User: What surface does this 77-residue minibinder cover on its target, an HPt domain-containing protein from Croceibacter atlanticus?

Target: MYNLNDIKDIANGDQEFLRTLIKTFIVEVPPDANGLSEAVENGNAALAYQYAHKLKPNLKSFGLNLDFEIGVIENWSERKTEQENAAKASLAISSTIHKVIKSLREDYSL

Starting binder: MSREERKFQAPAELLKNSVLLRIAELEDAGELDPDALERVISEGIERGVEQLPERYRRRGRRALNRMVRRGVREERQ

The predicted pose of the binder on its target:
Amino acid sequence: MYNLNDIKDIANGDQEFLRTLIKTFIVEVPPDANGLSEAVENGNAALAYQYAHKLKPNLKSFGLNLDFEIGVIENWSERKTEQENAAKASLAISSTIHKVIKSLREDYSL
Amino acid sequence: MSREERKFQAPAELLKNSVLLRIAELEDAGELDPDALERVISEGIERGVEQLPERYRRRGRRALNRMVRRGVREERQ
């Protein structure tokens, strides 16, 4: 579901710092996923791009394997007739984020 | 990259992208000017520092200030 090898390497054995990185993900990522969904629903490809761009390093560093879905969002403004595909990608991103955060909270008592 | 910069790289990346998003929101509203830009950057860095553990805040402020300003500048060029 997630892979913290990159994050653990950064923390380098500092468990408080590791927990800080995880807490930051849990706090910051859900509002971004909501903002992405709203931008897609409103047809605002420019803002949707910026939300996806903001999410991308977090989703990669936690190993969530959402590169395809992020790419669909980022390229949406170049393909005006594909809002429905952006909506599907946004739903997949949100669903994965929800599951991962639930697992992170359980696994790290957060 | 120094050892200190490596520790703060992930927080800095997140904070940079948060600042870029806020800039885009101001541009969308027609409210971006040089003073608003500096305010968004400065306030974003302060917010990011406050999320760090207390013992890392001095070091983190120095690292985040440098890394975030560089990253925002590079992305906006």

Advisor: It covers a mostly helical face, with target Phe17 and Leu21 forming a hydrophobic patch among polar residues such as Asp14, Glu28 and Lys54. The structures and binding effects discussed here are all computed, not measured.

User: The first candidate changes the binder with R3L, D28K and P53L. Arg3 grazes target Asn12, Asp28 grazes target Asn44 and Leu47, and loop residue Pro53 rests on target Glu16 and Thr20. What's the verdict?

Advisor: Unfavorable: weaker predicted binding. No reliable pose emerges, so the cause is unclear.

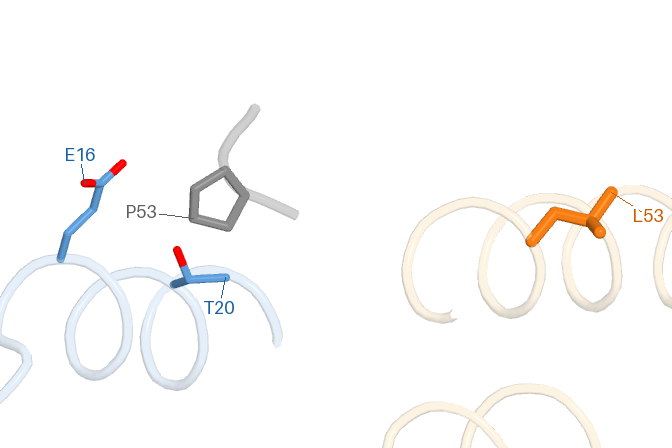
P53L on the parent's pose near target Glu16 and Thr20, with the old side chain gray, the new orange and target residues blue. Here and below, any dashes link polar atoms that lie close in one sampled model; a bond that most other predictions lack is treated as absent in the text.

User: Do K7I, S18Y and Q51R make a stronger partner? Lys7 meets target Phe17 and forms a salt bridge with Asp14, Ser18 touches target Lys54, and Gln51 hydrogen-bonds to target Glu28.

Advisor: No, a weaker one is predicted, with uncertain placement. Isoleucine cannot form that salt bridge, which may contribute.

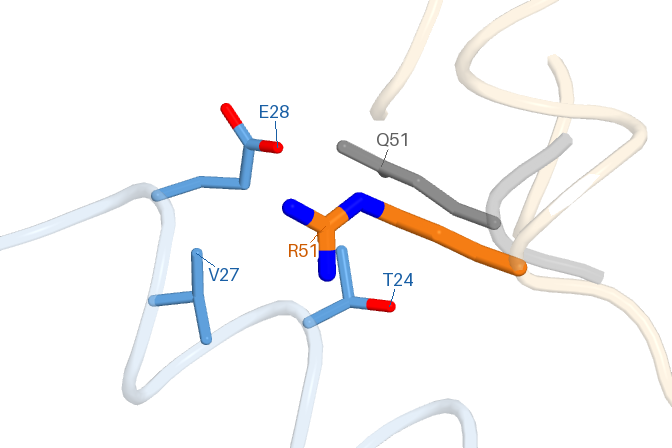
Q51R with target Thr24, Val27 and Glu28.

User: Take S18P, L21Y and D28N, all in the first helix. Ser18 touches target Lys54, Leu21 lies against target Gln50 and Tyr51, and Asp28 is peripheral. Bad news?

Advisor: Yes, predicted binding suffers, and the model settles on no pose. Proline may disrupt the helix.

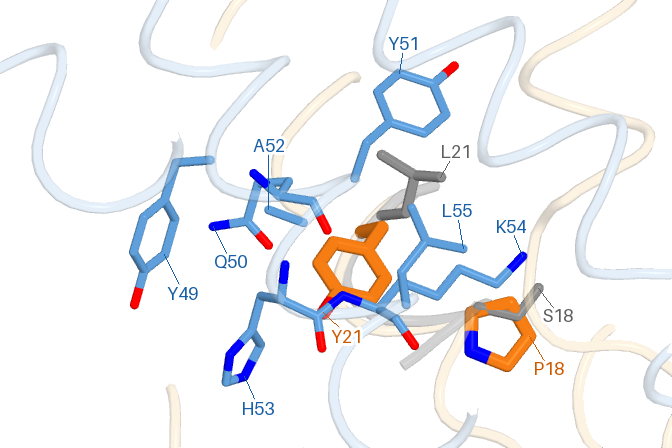
L21Y and S18P on the parent's pose near target Gln50, Tyr51 and Lys54.

User: With R3A, K7R and E75D, is the binder poorer? Arg3 skims target Asn12, Lys7 engages target Asp14 and Phe17, and Glu75, in the third helix, hydrogen-bonds to target His53.

Advisor: No, it is predicted to be far better and becomes the parent, the design that further changes build on. Arg7 keeps lysine's partners, Ala3 makes no lasting contact, and Asp75 brushes target Lys54. Binder Ala10 gains target Ile10, and Ser18 replaces Gln51 in bonding to target Glu28. The helix may sit better, but these contacts single out no change.

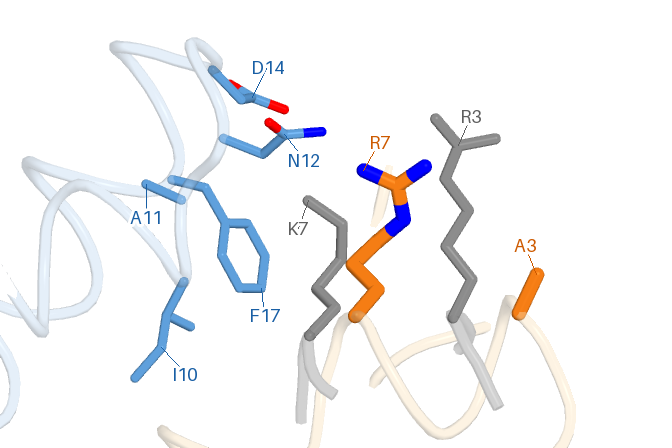
K7R and R3A with target Asn12, Asp14 and Phe17.

User: What's the verdict on A10Y, L14N and L52H? Ala10 touches target Ile10, Leu14 meets target Thr24 and Asn58, and Leu52 grazes target Phe17 and Thr20.

Advisor: Indifferent: no real predicted change, so the parent stays. The pose shifts, with Tyr10 spreading over target Ile7, Ile10, Leu21 and Ser61. Both it and Asn14 hydrogen-bond to target Asn58, while His52 stays marginal. Packing lost at binder Phe8 and Pro11 may cancel the gains.

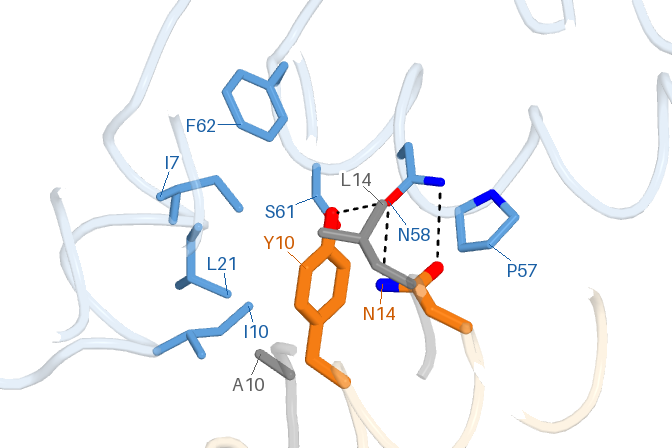
A10Y and L14N with target Ile7, Ile10, Leu21 and Asn58.

User: Do P11L, P34A and M67F give a stronger partner? Pro11 sits on target Phe17 and Leu21; Pro34 and Met67 make no lasting target contact.

Advisor: Yes, a far stronger one in the prediction, and it is the new parent. Leu11 keeps those partners and adds target Thr20 and Thr24, while Arg7 gains target Ile10 and Ala11. Leucine probably fills the patch better and steadies the first helix, though Ala34 and Phe67, still off the interface, could help through the fold.

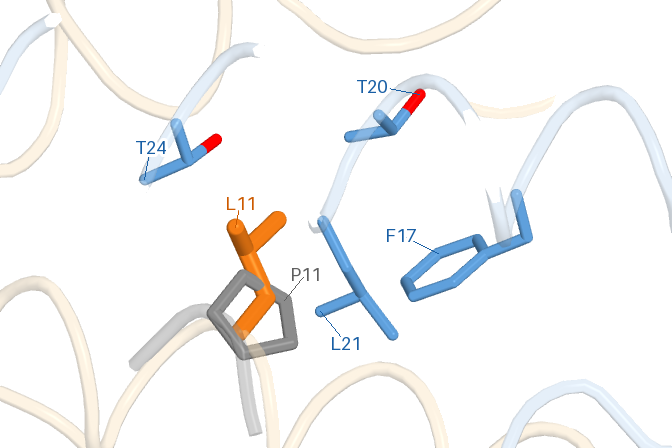
P11L with target Phe17, Thr20, Leu21 and Thr24.

User: Are F8L, E43A and Q51L bad news? Phe8 leans on target Phe17, Glu43 is off the interface, and Gln51 touches target Lys23 and bonds through backbone to Thr20.

Advisor: No, the prediction is neutral. Leu8 still reaches target Phe17, Ala43 stays clear, and Leu51 adds target Thr24. A backbone bond needs no particular side chain, which may explain its survival.

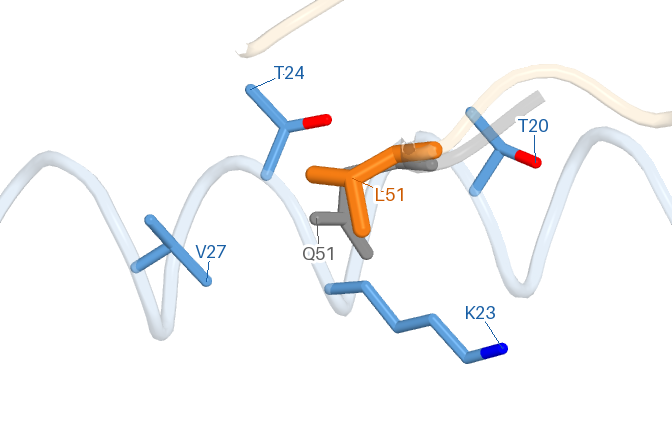
Q51L with target Thr20, Lys23 and Thr24.

User: Is R7K, F8L and E43D a poorer binder? Arg7 spans target Ile10, Ala11, Asp14 and Phe17, Phe8 meets target Phe17, and Glu43 has no steady partner.

Advisor: No, an equivalent one is expected. Lys7 loses the hydrogen bond to target Ala11's backbone but keeps the salt bridge, suggesting either long, positive side chain serves. Leu8 and Asp43 behave like their predecessors.

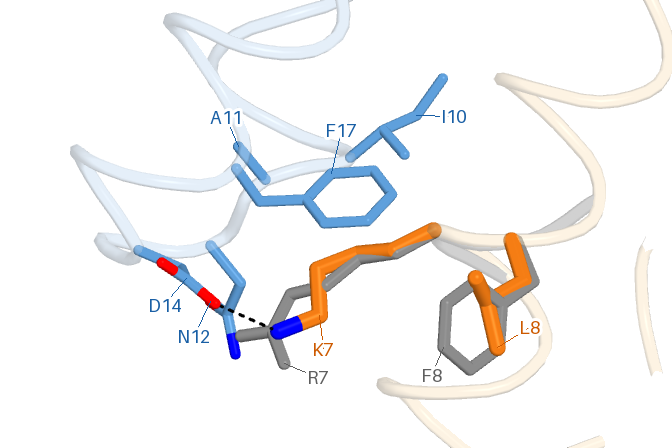
R7K and F8L with target Ala11, Asp14 and Phe17.

User: What about A3I, L20V and N65S? Ala3 grazes target Asn12, Leu20 rests on target Lys54, and Asn65 is off the interface.

Advisor: Predicted binding hardly moves. Ile3 settles against target Asn12, Val20 keeps target Lys54, and Ser65 stays clear. These peripheral positions seem tolerant.

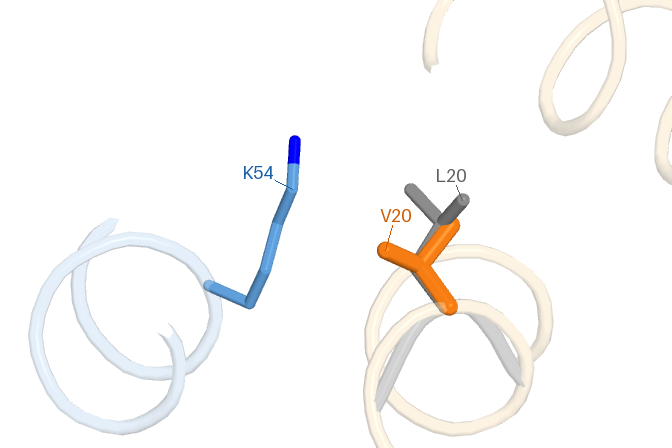
L20V with target Lys54.

User: Do L14S, A24F and Y56L strengthen the partnership? Leu14 nestles among target Leu21, Thr24, Asn58 and Phe62, Ala24 touches target Gln50, and Tyr56 meets target Phe17 and hydrogen-bonds to Asp14.

Advisor: No, predicted binding is far weaker, without a dependable pose. Serine may leave a hollow and phenylalanine may crowd. Asn14 was tolerated alongside Tyr10, so polarity alone is an incomplete explanation.

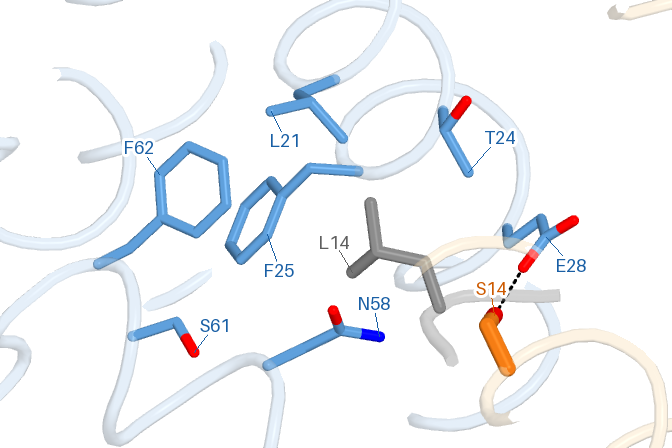
L14S with target Leu21, Thr24, Asn58 and Phe62.

User: Are R7K, F8Y and R55K bad news? Arg7 and Phe8 share target Phe17, Arg7 pairs with target Asp14, and Arg55 bridges target Asp14 and Glu16.

Advisor: No, neutral news from the model. Lys7 and Tyr8 retain target Phe17, Lys55 bridges only to target Glu16, and Tyr56 loses its hydrogen bond. Lys7's salt bridge may suffice for target Asp14.

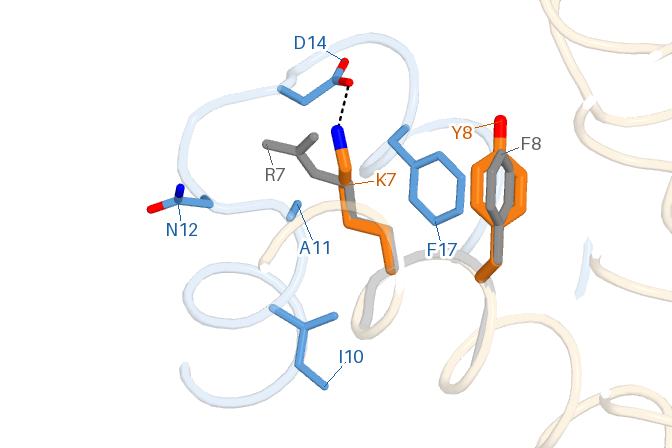
R7K and F8Y with target Asp14 and Phe17.

User: Do R7K, Q51L and R55Y make a poorer binder? Arg7 and Arg55 both pair with target Asp14, Arg55 also with target Glu16, and Gln51 meets target Thr20 and Lys23.

Advisor: No, it is modelled as equivalent. Lys7 keeps its salt bridge, Leu51 adds target Thr24, and Tyr55 hydrogen-bonds to target Asp14 while lying against Glu16. Charge at binder position 55 appears dispensable.

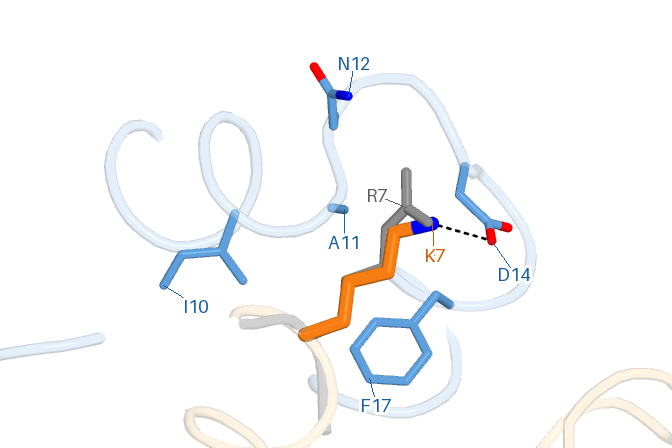
R7K with target Ile10, Asp14 and Phe17.

User: What's the verdict on R7N, N17A and P53H? Arg7 pairs with target Asp14, Asn17 touches target Lys54 and hydrogen-bonds to Asn58, and Pro53 rests on target Glu16.

Advisor: Very unfavorable: much weaker predicted binding and no trustworthy pose. Short, neutral Asn7 cannot form the salt bridge, and Ala17 lacks the amide; either loss could matter, as could the altered loop.

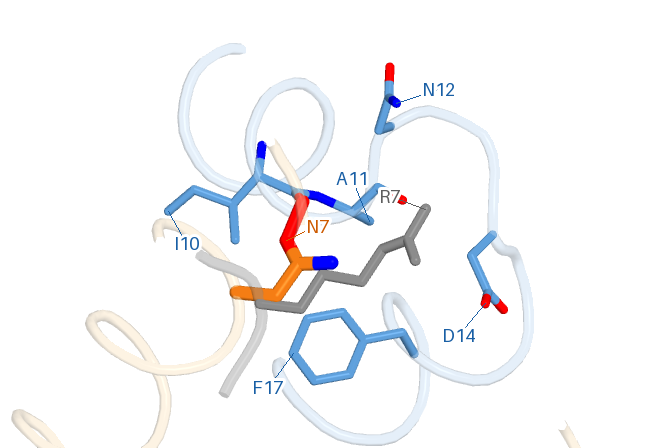
R7N with target Ala11, Asp14 and Phe17.

User: Do F8W, L14Y and D75T give a stronger partner? Phe8 touches target Phe17, Leu14 reaches target Leu21 and Phe62, and Asp75 pairs with target Lys54.

Advisor: No, a far weaker one is predicted. Trp8 keeps target Phe17, but Tyr14 gives up target Leu21 and Phe62 while hydrogen-bonding to Ser61, and Thr75 loses the salt bridge. Tyrosine may fit the recess poorly, though the blame cannot be separated.

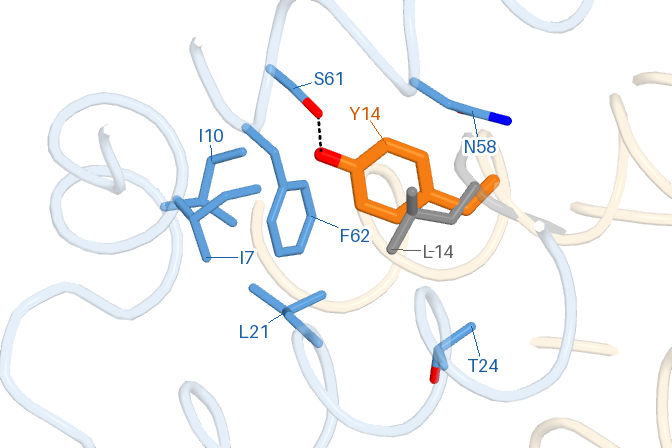
L14Y with target Leu21, Ser61 and Phe62.

User: Are L14E, N17D and Q51R bad news? Leu14 occupies that recess, Asn17 bonds to target Asn58, and Gln51 meets target Thr20 and Lys23.

Advisor: Yes, predicted binding suffers greatly, and placement is unresolved. Burying glutamate's charge beside target Leu21 is a plausible cost.

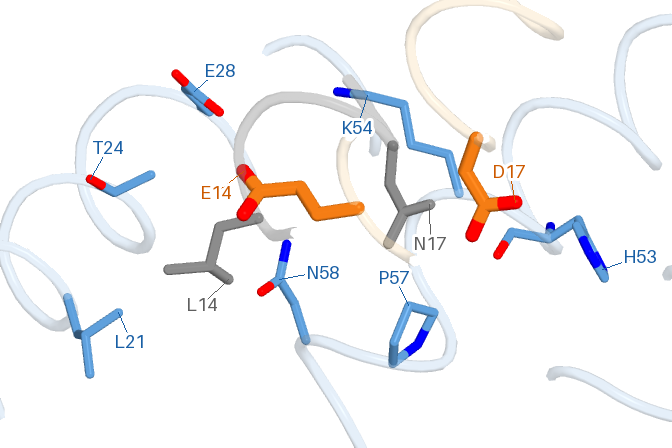
L14E and N17D with target Leu21, Lys54 and Asn58.

User: Do L20I, R22Q and Y56F make a poorer binder? Leu20 touches target Lys54, Arg22 pairs with target Asp32, and Tyr56 meets target Asp14 and Phe17.

Advisor: No, an equivalent one is computed. Ile20 keeps its contact, Gln22 loses the salt bridge, and Phe56 only grazes target Asp14. Those polar bonds seem expendable.

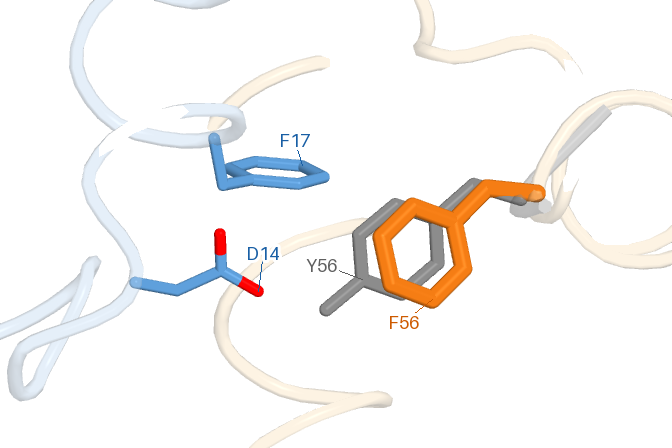
Y56F with target Asp14 and Phe17.

User: Which design comes out best, and what does this target want?

Advisor: The best carries R3A, K7R and E75D plus P11L, P34A and M67F, with a confidently modelled interface and far stronger predicted binding than the start.

Final binder: MSAEERRFQALAELLKNSVLLRIAELEDAGELDADALERVISEGIERGVEQLPERYRRRGRRALNRFVRRGVREDRQ

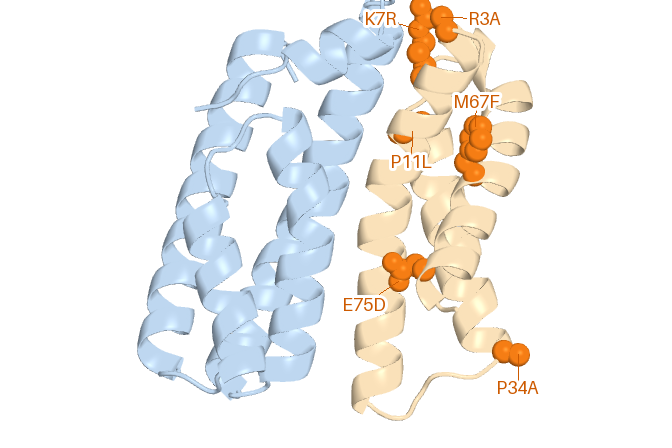
The final complex, with the target pale blue, the binder pale orange and changed side chains as orange spheres.

The predictions favor a binder anchored by its first helix: arginine or lysine at position 7 for target Asp14 and Phe17, leucine at 11 on the hydrophobic patch, and leucine at 14 against target Leu21 and Phe62. They also support keeping Asn17 for target Asn58, Leu21 for target Tyr51, and Asp75 for target Lys54. Binder positions 8 and 20 accept several hydrophobic side chains, and 55 needs no charge.

They disfavor candidates with isoleucine or asparagine at 7, serine, tyrosine or glutamate at 14, proline at 18, arginine at 51, or a replacement for Pro53. Each came with other changes, so these cautions are inferences.